This site asks a binder to cope with two kinds of surface at once: a helix crowded with aspartates but interrupted by an arginine, and beside it a largely nonpolar patch of glycines and aliphatic side chains. The target is a barstar (barnase inhibitor) domain-containing protein from Micromonospora, and the binder is a 118-residue nanobody. Every structure and effect reported here is computed rather than measured.

Target sequence: MIEGYAFGLPSWLSIADACPTDASGERTVLPAARARSRAGLFTALVGALDLPGHVGRNWDALADSLRDRLDAGPLTLVVDEAAQLLADEPVGHLGLLLAVLGGAAGDAPHPLRVVLRDAPERVPDVRRRTARALPRR

Starting binder: EVQLVESGGGLVQPGGSLRLSCAASGFILQYFGISWVRQAPGKGLEWIGRIGIDGSVDYNPSLQSLVTISRDNSKNTLYLQMNSLRAEDTATYYCARGRHRKGRFDYWGQGTTVTVSS

The predicted pose of the binder on its target:
């Protein structure tokens, strides 16, 4: 089964080998090398997105805080070396992160854009991994 | 259009059990934390519990032994199982989406009424 061909990417998510040149001006970078684990991801996102320091280190707290942040304005999150994102975690953790990001993107008053970026030779792996983690329609 | 529709309420005798449903449309239920809340006649809102994105459930400690919250993602539906019902459990029961910690929910159902009476 070729699952990646069944779905395109949601409008809030893109995969690229270059940094976007036409960001909305609210751009921040998450180096995925610091986000290979769940704990590293939460720490890095709190810092990169300027979320409150007291945010609980769980998926629901992250979702709530991201929605709160998007109440204040738009965000573009660029994930560098995206093949490394949650690479040290069990299968399914990327799916939970994408659920958090997708819920916020679909619900919040200001847009969220997420760019998963890596070197050209790793982009195909990022695409396959992302397609497997996104929900089926 | 985001909608939440509760069902399953009715008259039940003390000691009985009842399962309420909350059907969601216009959004993917599993991508949001969803709470059950209730309001007894003439009283304020009482939070029952919340199911999170990863499926974990946090309960109001005073109700934890009496209720179970579950979710069926294939049906986009949330459930509240209530056991050992008493007259004080008479209330309108709502499912609500929003940030629990802020004390604010952005979407509510119409509610379903449970009456516990002899």
């Amino acid at each position: 089964m070729i699952e990646g061909y069944a779905f395109g990417l949601p409008s809030w998510l893109s995969i690229a080998d270059a940094c976007p040149t036409d960001a909305s001006g609210e751009r921040t970078v998450l180096p995925a090398a610091r986000a290979r684990s769940r704990a590293g991801l939460f720490t890095a996102l709190v810092g990169a997105l300027d979320l409150p320091g007291h945010v609980g280190r769980n998926w629901d707290a992250l979702a709530d805080s991201l929605r709160d942040r998007l109440d204040a304005g738009p965000l573009t999150l660029v994930v560098d070396e995206a093949a490394q994102l949650l690479a040290d975690e069990p299968v399914g953790h990327l799916g939970l992160l994408l659920a958090v990001l997708g819920g916020a993107a679909g619900d919040a008053p200001h847009p969220l854009r997420v760019v998963l970026r890596d070197a050209p030779e790793r982009v195909p792996d990022v695409r396959r991994r992302t397609a497997r983690a996104l929900p089926r329609r | 259009e985001v909608q939440l529709v509760e069902s399953g309420g009715g008259l039940v005798q003390p000691g009985g059990s009842l399962r309420l449903s909350c059907a969601a449309s216009g959004f993917i239920l599993q991508y949001f934390g969803i709470s059950w809340v209730r309001q007894a006649p003439g009283k304020g809102l009482e939070w029952i519990g919340r199911i999170g994105i990863d499926g974990s459930v946090d309960y109001n400690p005073s109700l934890q032994s009496l209720v179970t919250i579950s979710r069926d993602n294939s049906k986009n539906t949330l459930y509240l199982q209530m056991n050992s019902l008493r007259a004080e459990d008479t209330a309108t029961y709502y499912c609500a989406r929003g940030r629990h910690r802020k004390g604010r929910f952005d979407y509510w159902g119409q509610g379903t009424t449970v009456t516990v009476s002899s």

Numbering runs sequentially along each chain and follows no antibody scheme. In the starting model, the binder's CDR1 sets Y31 against target A99 and P135, and F32 against target G103 and D107. In CDR2, R50 and I53 meet target D60, while D54 lies against target W59 and L96. CDR3 forms salt bridges from R97 to target D107, from R99 to target D68 and D71, and from K102 to target D68. Each round mutates the parent, meaning the best design so far.

## Round 1: G52I

As a result of G52I, much of the predicted affinity is lost. Binder G52, in CDR2, only grazes target D60, and with isoleucine there the model cannot place the binder reliably. A branched side chain may crowd the loop or disfavor a backbone shape that glycine allows. The starting design remains the parent.

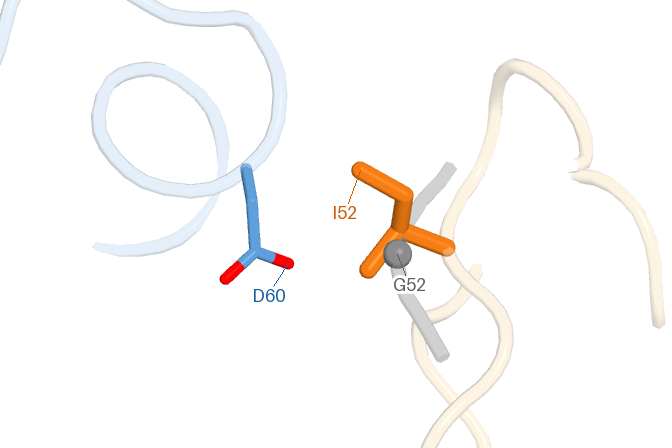
G52I beside target D60, with the old side chain in gray, the new one in orange and the target in blue. Each close-up shows one of several predicted models, with close polar atoms joined by dashes; the text counts only contacts that most of the models share.

## Round 2: I53P

I53P on the binder: predicted binding far down against the parent. I53, in CDR2, rests against target D60 and hydrogen-bonds to it through the backbone. The variant has no dependable docking geometry. Proline lacks an amide hydrogen and restricts the backbone, either of which could undo that bond. I53 stays.

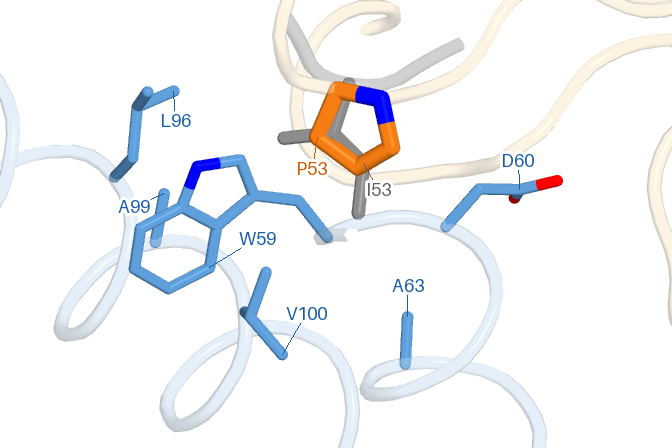
I53P among target W59, D60, A63, L96, A99 and V100.

## Round 3: D106I

According to the model, D106I likely diminishes binding severely. Binder D106, in CDR3, sits close to the like charge of target D107, so removing its carboxylate looks helpful on paper, yet the modelled complex becomes uncertain. That contact does not explain the loss; the aspartate may help hold CDR3 in shape. The parent is unchanged.

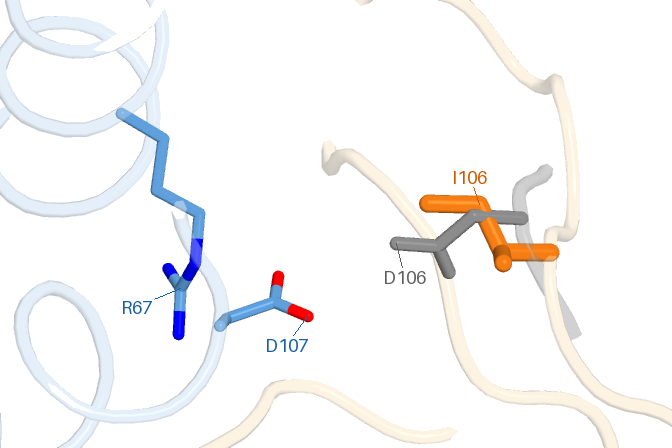
D106I with target R67 and D107.

## Round 4: H100Y

When H100Y is introduced into the parent, predicted binding improves. The CDR3 histidine only brushes target D64, whereas tyrosine lies against target D60 and A61 and makes a backbone hydrogen bond to D64. The salt bridge with target D68 also passes from binder K102 to R101. The larger ring plausibly seats the loop more fully along the acidic helix. H100Y is carried forward.

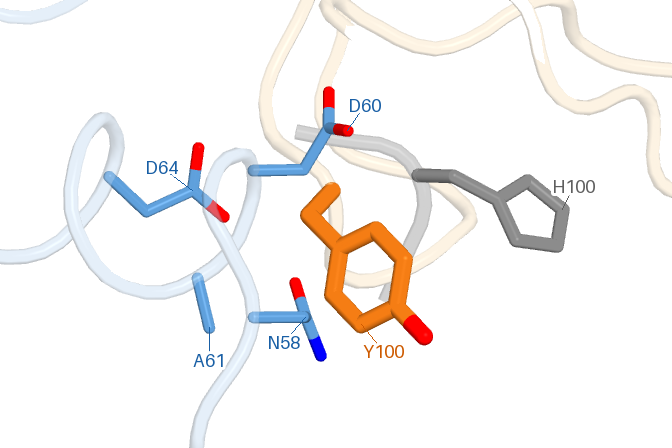
H100Y with target N58, D60, A61 and D64, the old binder laid onto the new pose.

## Round 5: Y100F

With Y100F, binding would probably be compromised, the model indicates. Phenylalanine keeps the backbone hydrogen bond to target D64, but leans on D60 and D64 where tyrosine covers D60 and A61. Binder R99 also loses its close contact with D64. Since only the hydroxyl is removed, it may help position the ring, although no hydrogen bond is seen for it. Y100 stays.

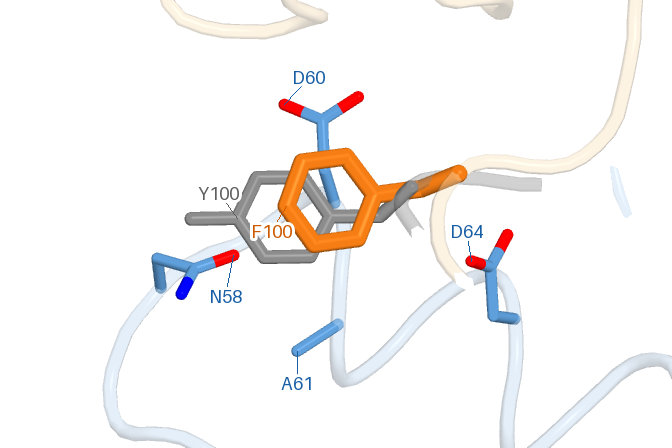
Y100F with target N58, D60, A61 and D64.

## Round 6: R97G

R97G is tried; binding drops steeply, per the model. In the parent, this CDR3 arginine forms a salt bridge with target D107 despite lying near the positive target R67. Glycine leaves no trustworthy bound arrangement. Losing the ion pair and loosening the base of the loop could both contribute. The mutation is dropped.

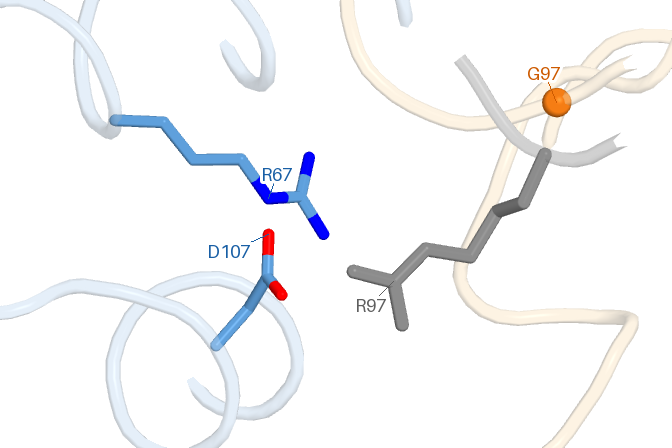
R97G with target R67 and D107.

## Round 7: I53D

As a result of I53D, modelled affinity falls by a wide margin. The parent's isoleucine sits directly against target D60, and the variant cannot be docked with any certainty. Aspartate would bring a second carboxylate next to D60 while removing nonpolar surface, so repulsion may compound a loss of fit. The parent stands.

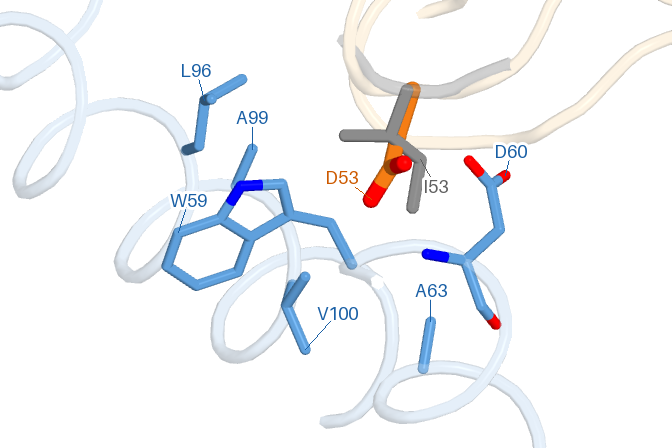
I53D with target W59, D60, A63, L96, A99 and V100, the variant laid onto the earlier design's pose.

## Round 8: I53R

I53R on the binder: computed binding sharply down relative to the parent. Arginine could in principle pair with target D60, but no reliable interface replaces the isoleucine's packing and backbone hydrogen bond. With both charges failing, shape and nonpolar character seem to matter more here than electrostatics. The mutation is set aside.

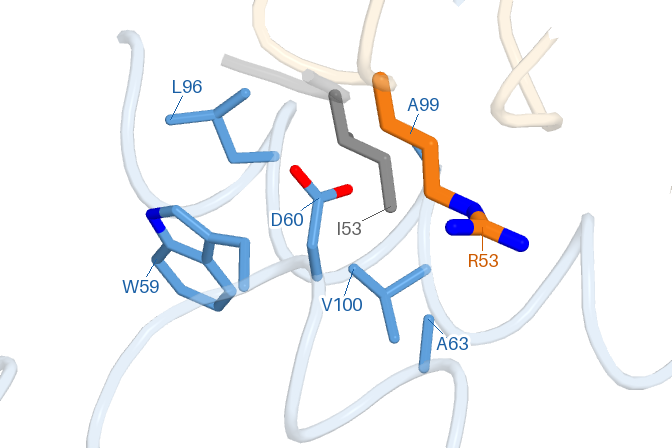
I53R among target W59, D60, A63, L96, A99 and V100.

## Round 9: I53V

From what the model says, I53V likely weakens binding greatly. Valine is nonpolar and β-branched like isoleucine, and only one carbon smaller, yet the binder again lacks a well-defined placement. Hydrophobicity alone appears insufficient. The full reach of isoleucine may be needed beside target D60 and the nonpolar residues nearby. The parent keeps I53.

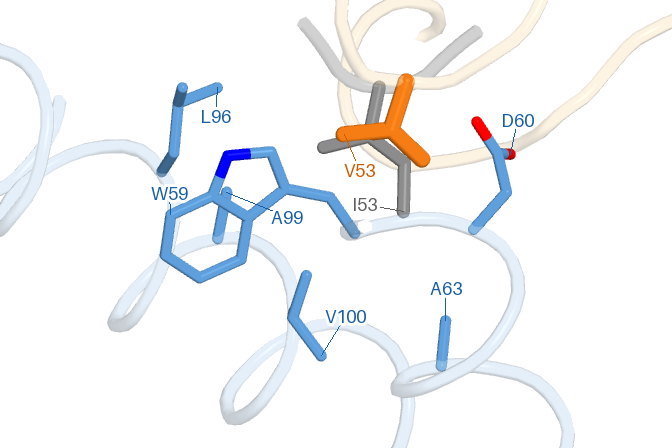
I53V among target W59, D60, A63, L96, A99 and V100.

## Round 10: R99Q

When R99Q enters the parent, predicted binding declines. R99, in CDR3, runs along target D64 and R67 and forms salt bridges with D68 and D71. Glutamine still meets D64 and hydrogen-bonds to D68, but both ion pairs go, as does one between binder D106 and target R67. Relief from the like charge of R67 apparently does not repay those losses. R99 is retained.

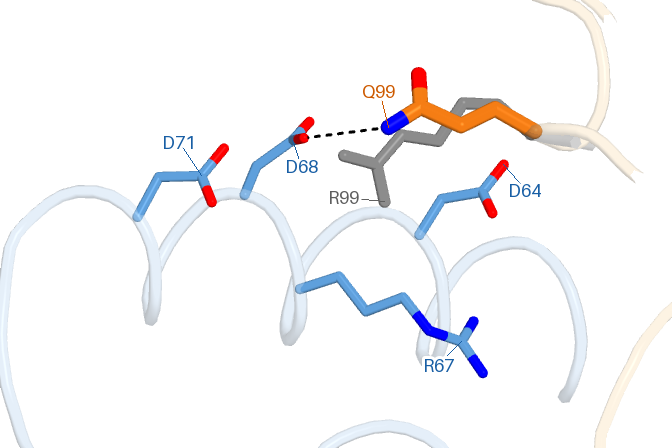
R99Q with target D64, R67, D68 and D71.

## Round 11: Y31I

With Y31I in place, binding is expected to suffer. The CDR1 tyrosine spreads over target A99, G102, G103 and P135, while isoleucine reaches just A99 and V100. Binder F32 also loses target G103, and binder R97 its bridge to D107, though binder K102 regains target D68. Glycines leave a helix face flat and open, which probably suits a broad ring better than a branched chain. Y31 stays.

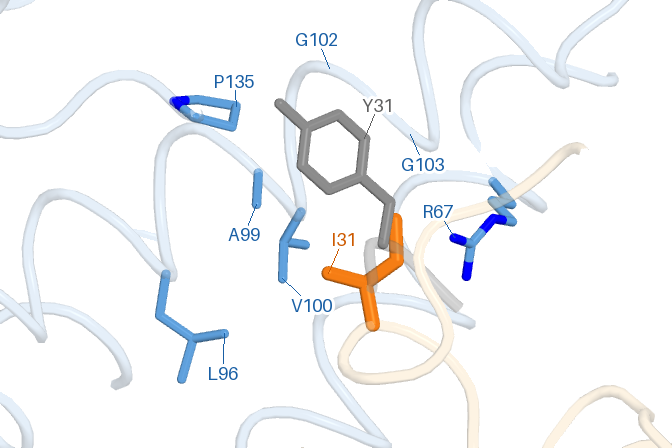
Y31I with target residues including A99, V100, G102, G103 and P135.

## Round 12: Q30S

Q30S is tried; binding rises, per the model. Q30, in CDR1, has no persistent contact with the target, and serine makes only a glancing one with target A99. So little contact hardly explains the gain, though a smaller side chain may let neighboring binder Y31 and F32 settle more easily. The parent becomes Q30S/H100Y.

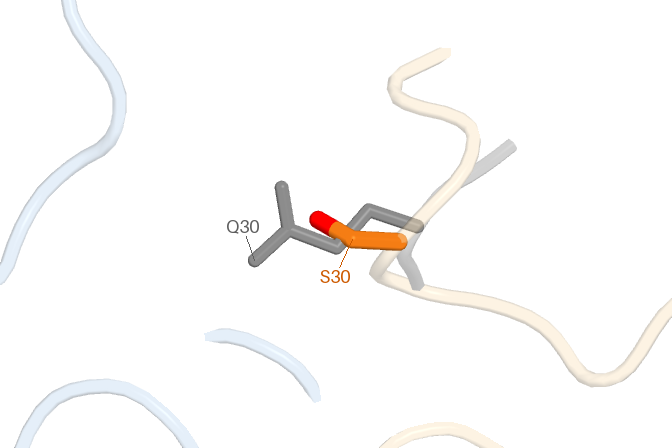
Q30S, with no target residue near enough to be drawn.

## Round 13: R99N

R99N results in a large loss of predicted affinity. Asparagine keeps the contact with target D64 but gives up the packing against R67 and the salt bridges to D68 and D71. Added contact between binder R50 and target D60 does not compensate. Unlike glutamine, asparagine makes no hydrogen bond to D68, which suggests that length matters here along with charge. The parent is unchanged.

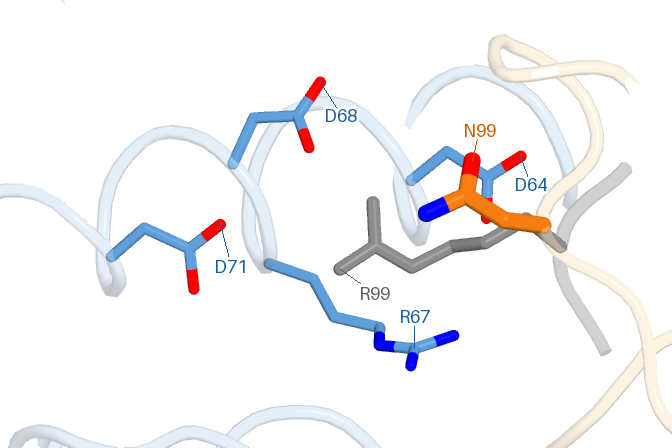
R99N with target D64, R67, D68 and D71.

## Round 14: F32I

F32I on the binder: modelled binding far below the parent's. The CDR1 phenylalanine nestles against target R67, G103 and D107, whereas isoleucine merely skims R67 and D107 and misses G103. An aromatic face can lie against both an arginine and exposed helix backbone, and isoleucine probably lacks the reach and flatness to do so. F32 stays.

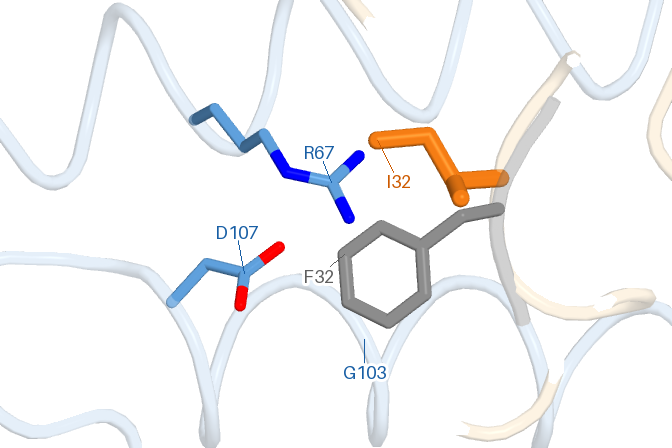
F32I with target R67, G103 and D107.

## Round 15: I53H

The model indicates that I53H likely diminishes binding drastically. The parent's hold on target D60 gives way to a complex too uncertain to read contacts from. A flat, polar imidazole is presumably a poor match for the space isoleucine fills, consistent with the other substitutions at this position. The mutation is not kept.

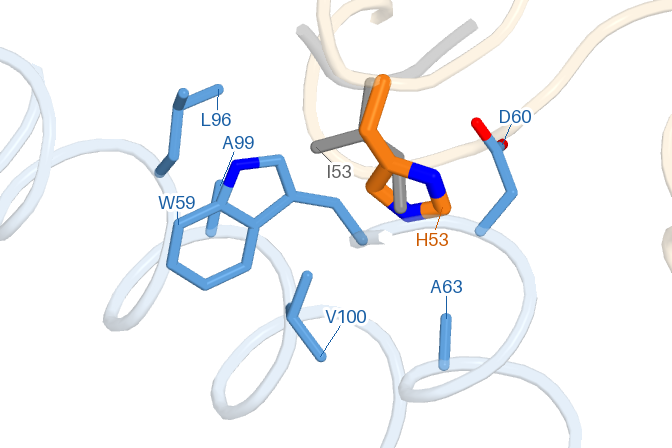
I53H among target W59, D60, A63, L96, A99 and V100.

## Round 16: Y100G

When Y100G is introduced into the parent, computed binding declines. Glycine gives up the ring contacts with target D60 and A61 and the backbone hydrogen bond to D64, leaving faint contact with D64 and D68. Binder R99 loses its packing against target R67 and its bridge to D68, and binder R101 its backbone bond to D64, although binder R50 gains contact with target D60. Tyrosine thus seems to brace its neighbors, and it is retained.

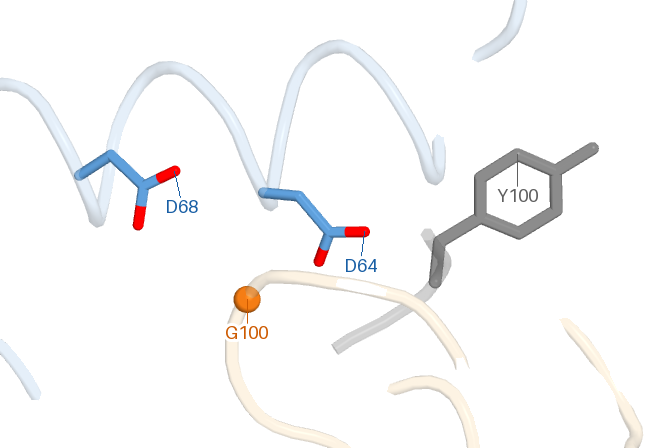
Y100G with target D64 and D68, the old binder laid onto the new pose.

## Round 17: R104E

With R104E, binding would probably be improved, by the model's estimate. Neither residue at this CDR3 position keeps steady contact with the target, but binder R101 gains a salt bridge with target D64. The effect looks indirect: reversing one charge in a very basic loop may ease internal repulsion and let R101 reorient. The parent becomes Q30S/H100Y/R104E.

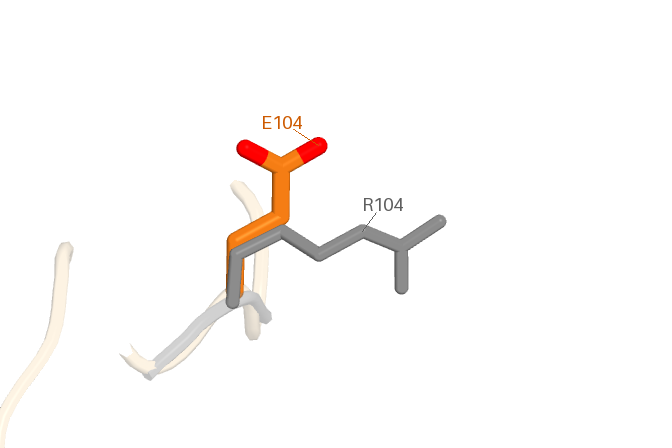
R104E, with no target residue near enough to be drawn.

## Round 18: Y100G

Y100G is tried in the parent that now carries E104; binding drops heavily, per the model. Glycine only grazes target D64, R67 and D68, and the tyrosine's packing and backbone hydrogen bond disappear. Binder R99 loses its contact with target D64 and its bridge to D68, and binder R101 again loses its backbone bond to D64. The loop appears to depend on the ring in both backgrounds. The parent stands.

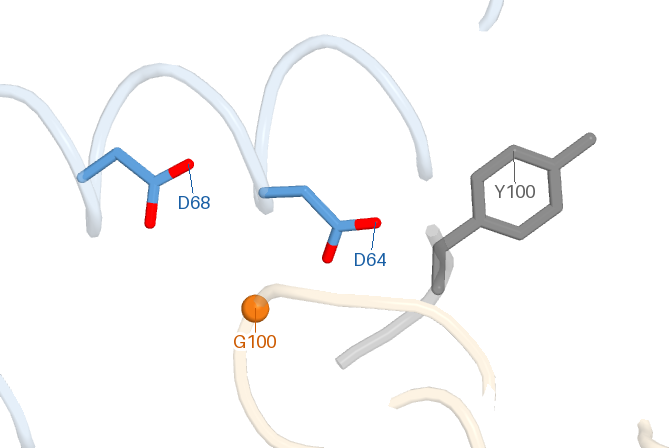
Y100G with target D64 and D68, the old binder superposed on the new pose.

## What the target asks of a binder

The best design in the series is Q30S/H100Y/R104E. It is predicted to bind far better than the start, and its interface is modelled with confidence.

Final binder: EVQLVESGGGLVQPGGSLRLSCAASGFILSYFGISWVRQAPGKGLEWIGRIGIDGSVDYNPSLQSLVTISRDNSKNTLYLQMNSLRAEDTATYYCARGRYRKGEFDYWGQGTTVTVSS

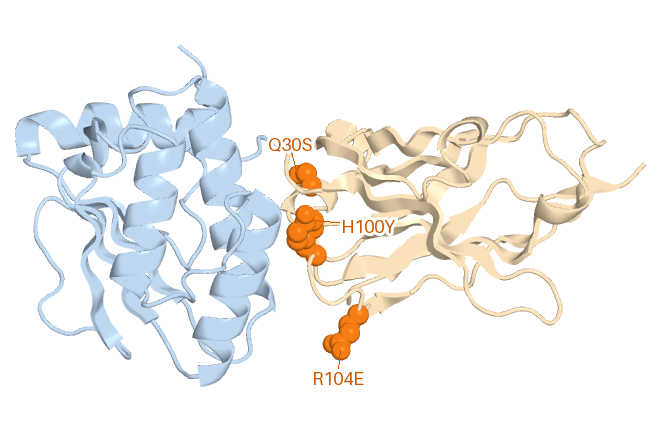
The whole final complex, with the target in pale blue, the binder in pale orange and the side chains that differ from the start as orange spheres.

Along the acidic surface, the predictions favor long, positive side chains in specific places: binder R99 for target D68 and D71, and binder R97 for target D107. Binder R101 pairs with target D64 and D68, and binder R50 with target D60, though neither is tested by mutation. At binder position 100, tyrosine ranks above histidine, phenylalanine and glycine, covering target D60 and A61 while its backbone bonds to D64.

Toward the nonpolar patch, the predictions favor aromatic rings at binder positions 31 and 32, over the flat surface around target G102 and G103. Binder position 53 calls for isoleucine, with even valine faring far worse. Binder G52 and D106 are best left alone, on the evidence of one substitution each. At the margins, binder S30 and E104 are preferred, probably for indirect reasons.

The changes to avoid are shortening or neutralizing binder R97 and R99, trading the aromatic rings for smaller side chains, and disturbing CDR2 at positions 52 and 53. Charge alone is a poor guide to predicted binding at this acidic site, since I53R and D106I make the binder more positive and rank far lower, while R104E makes it more negative and ranks higher.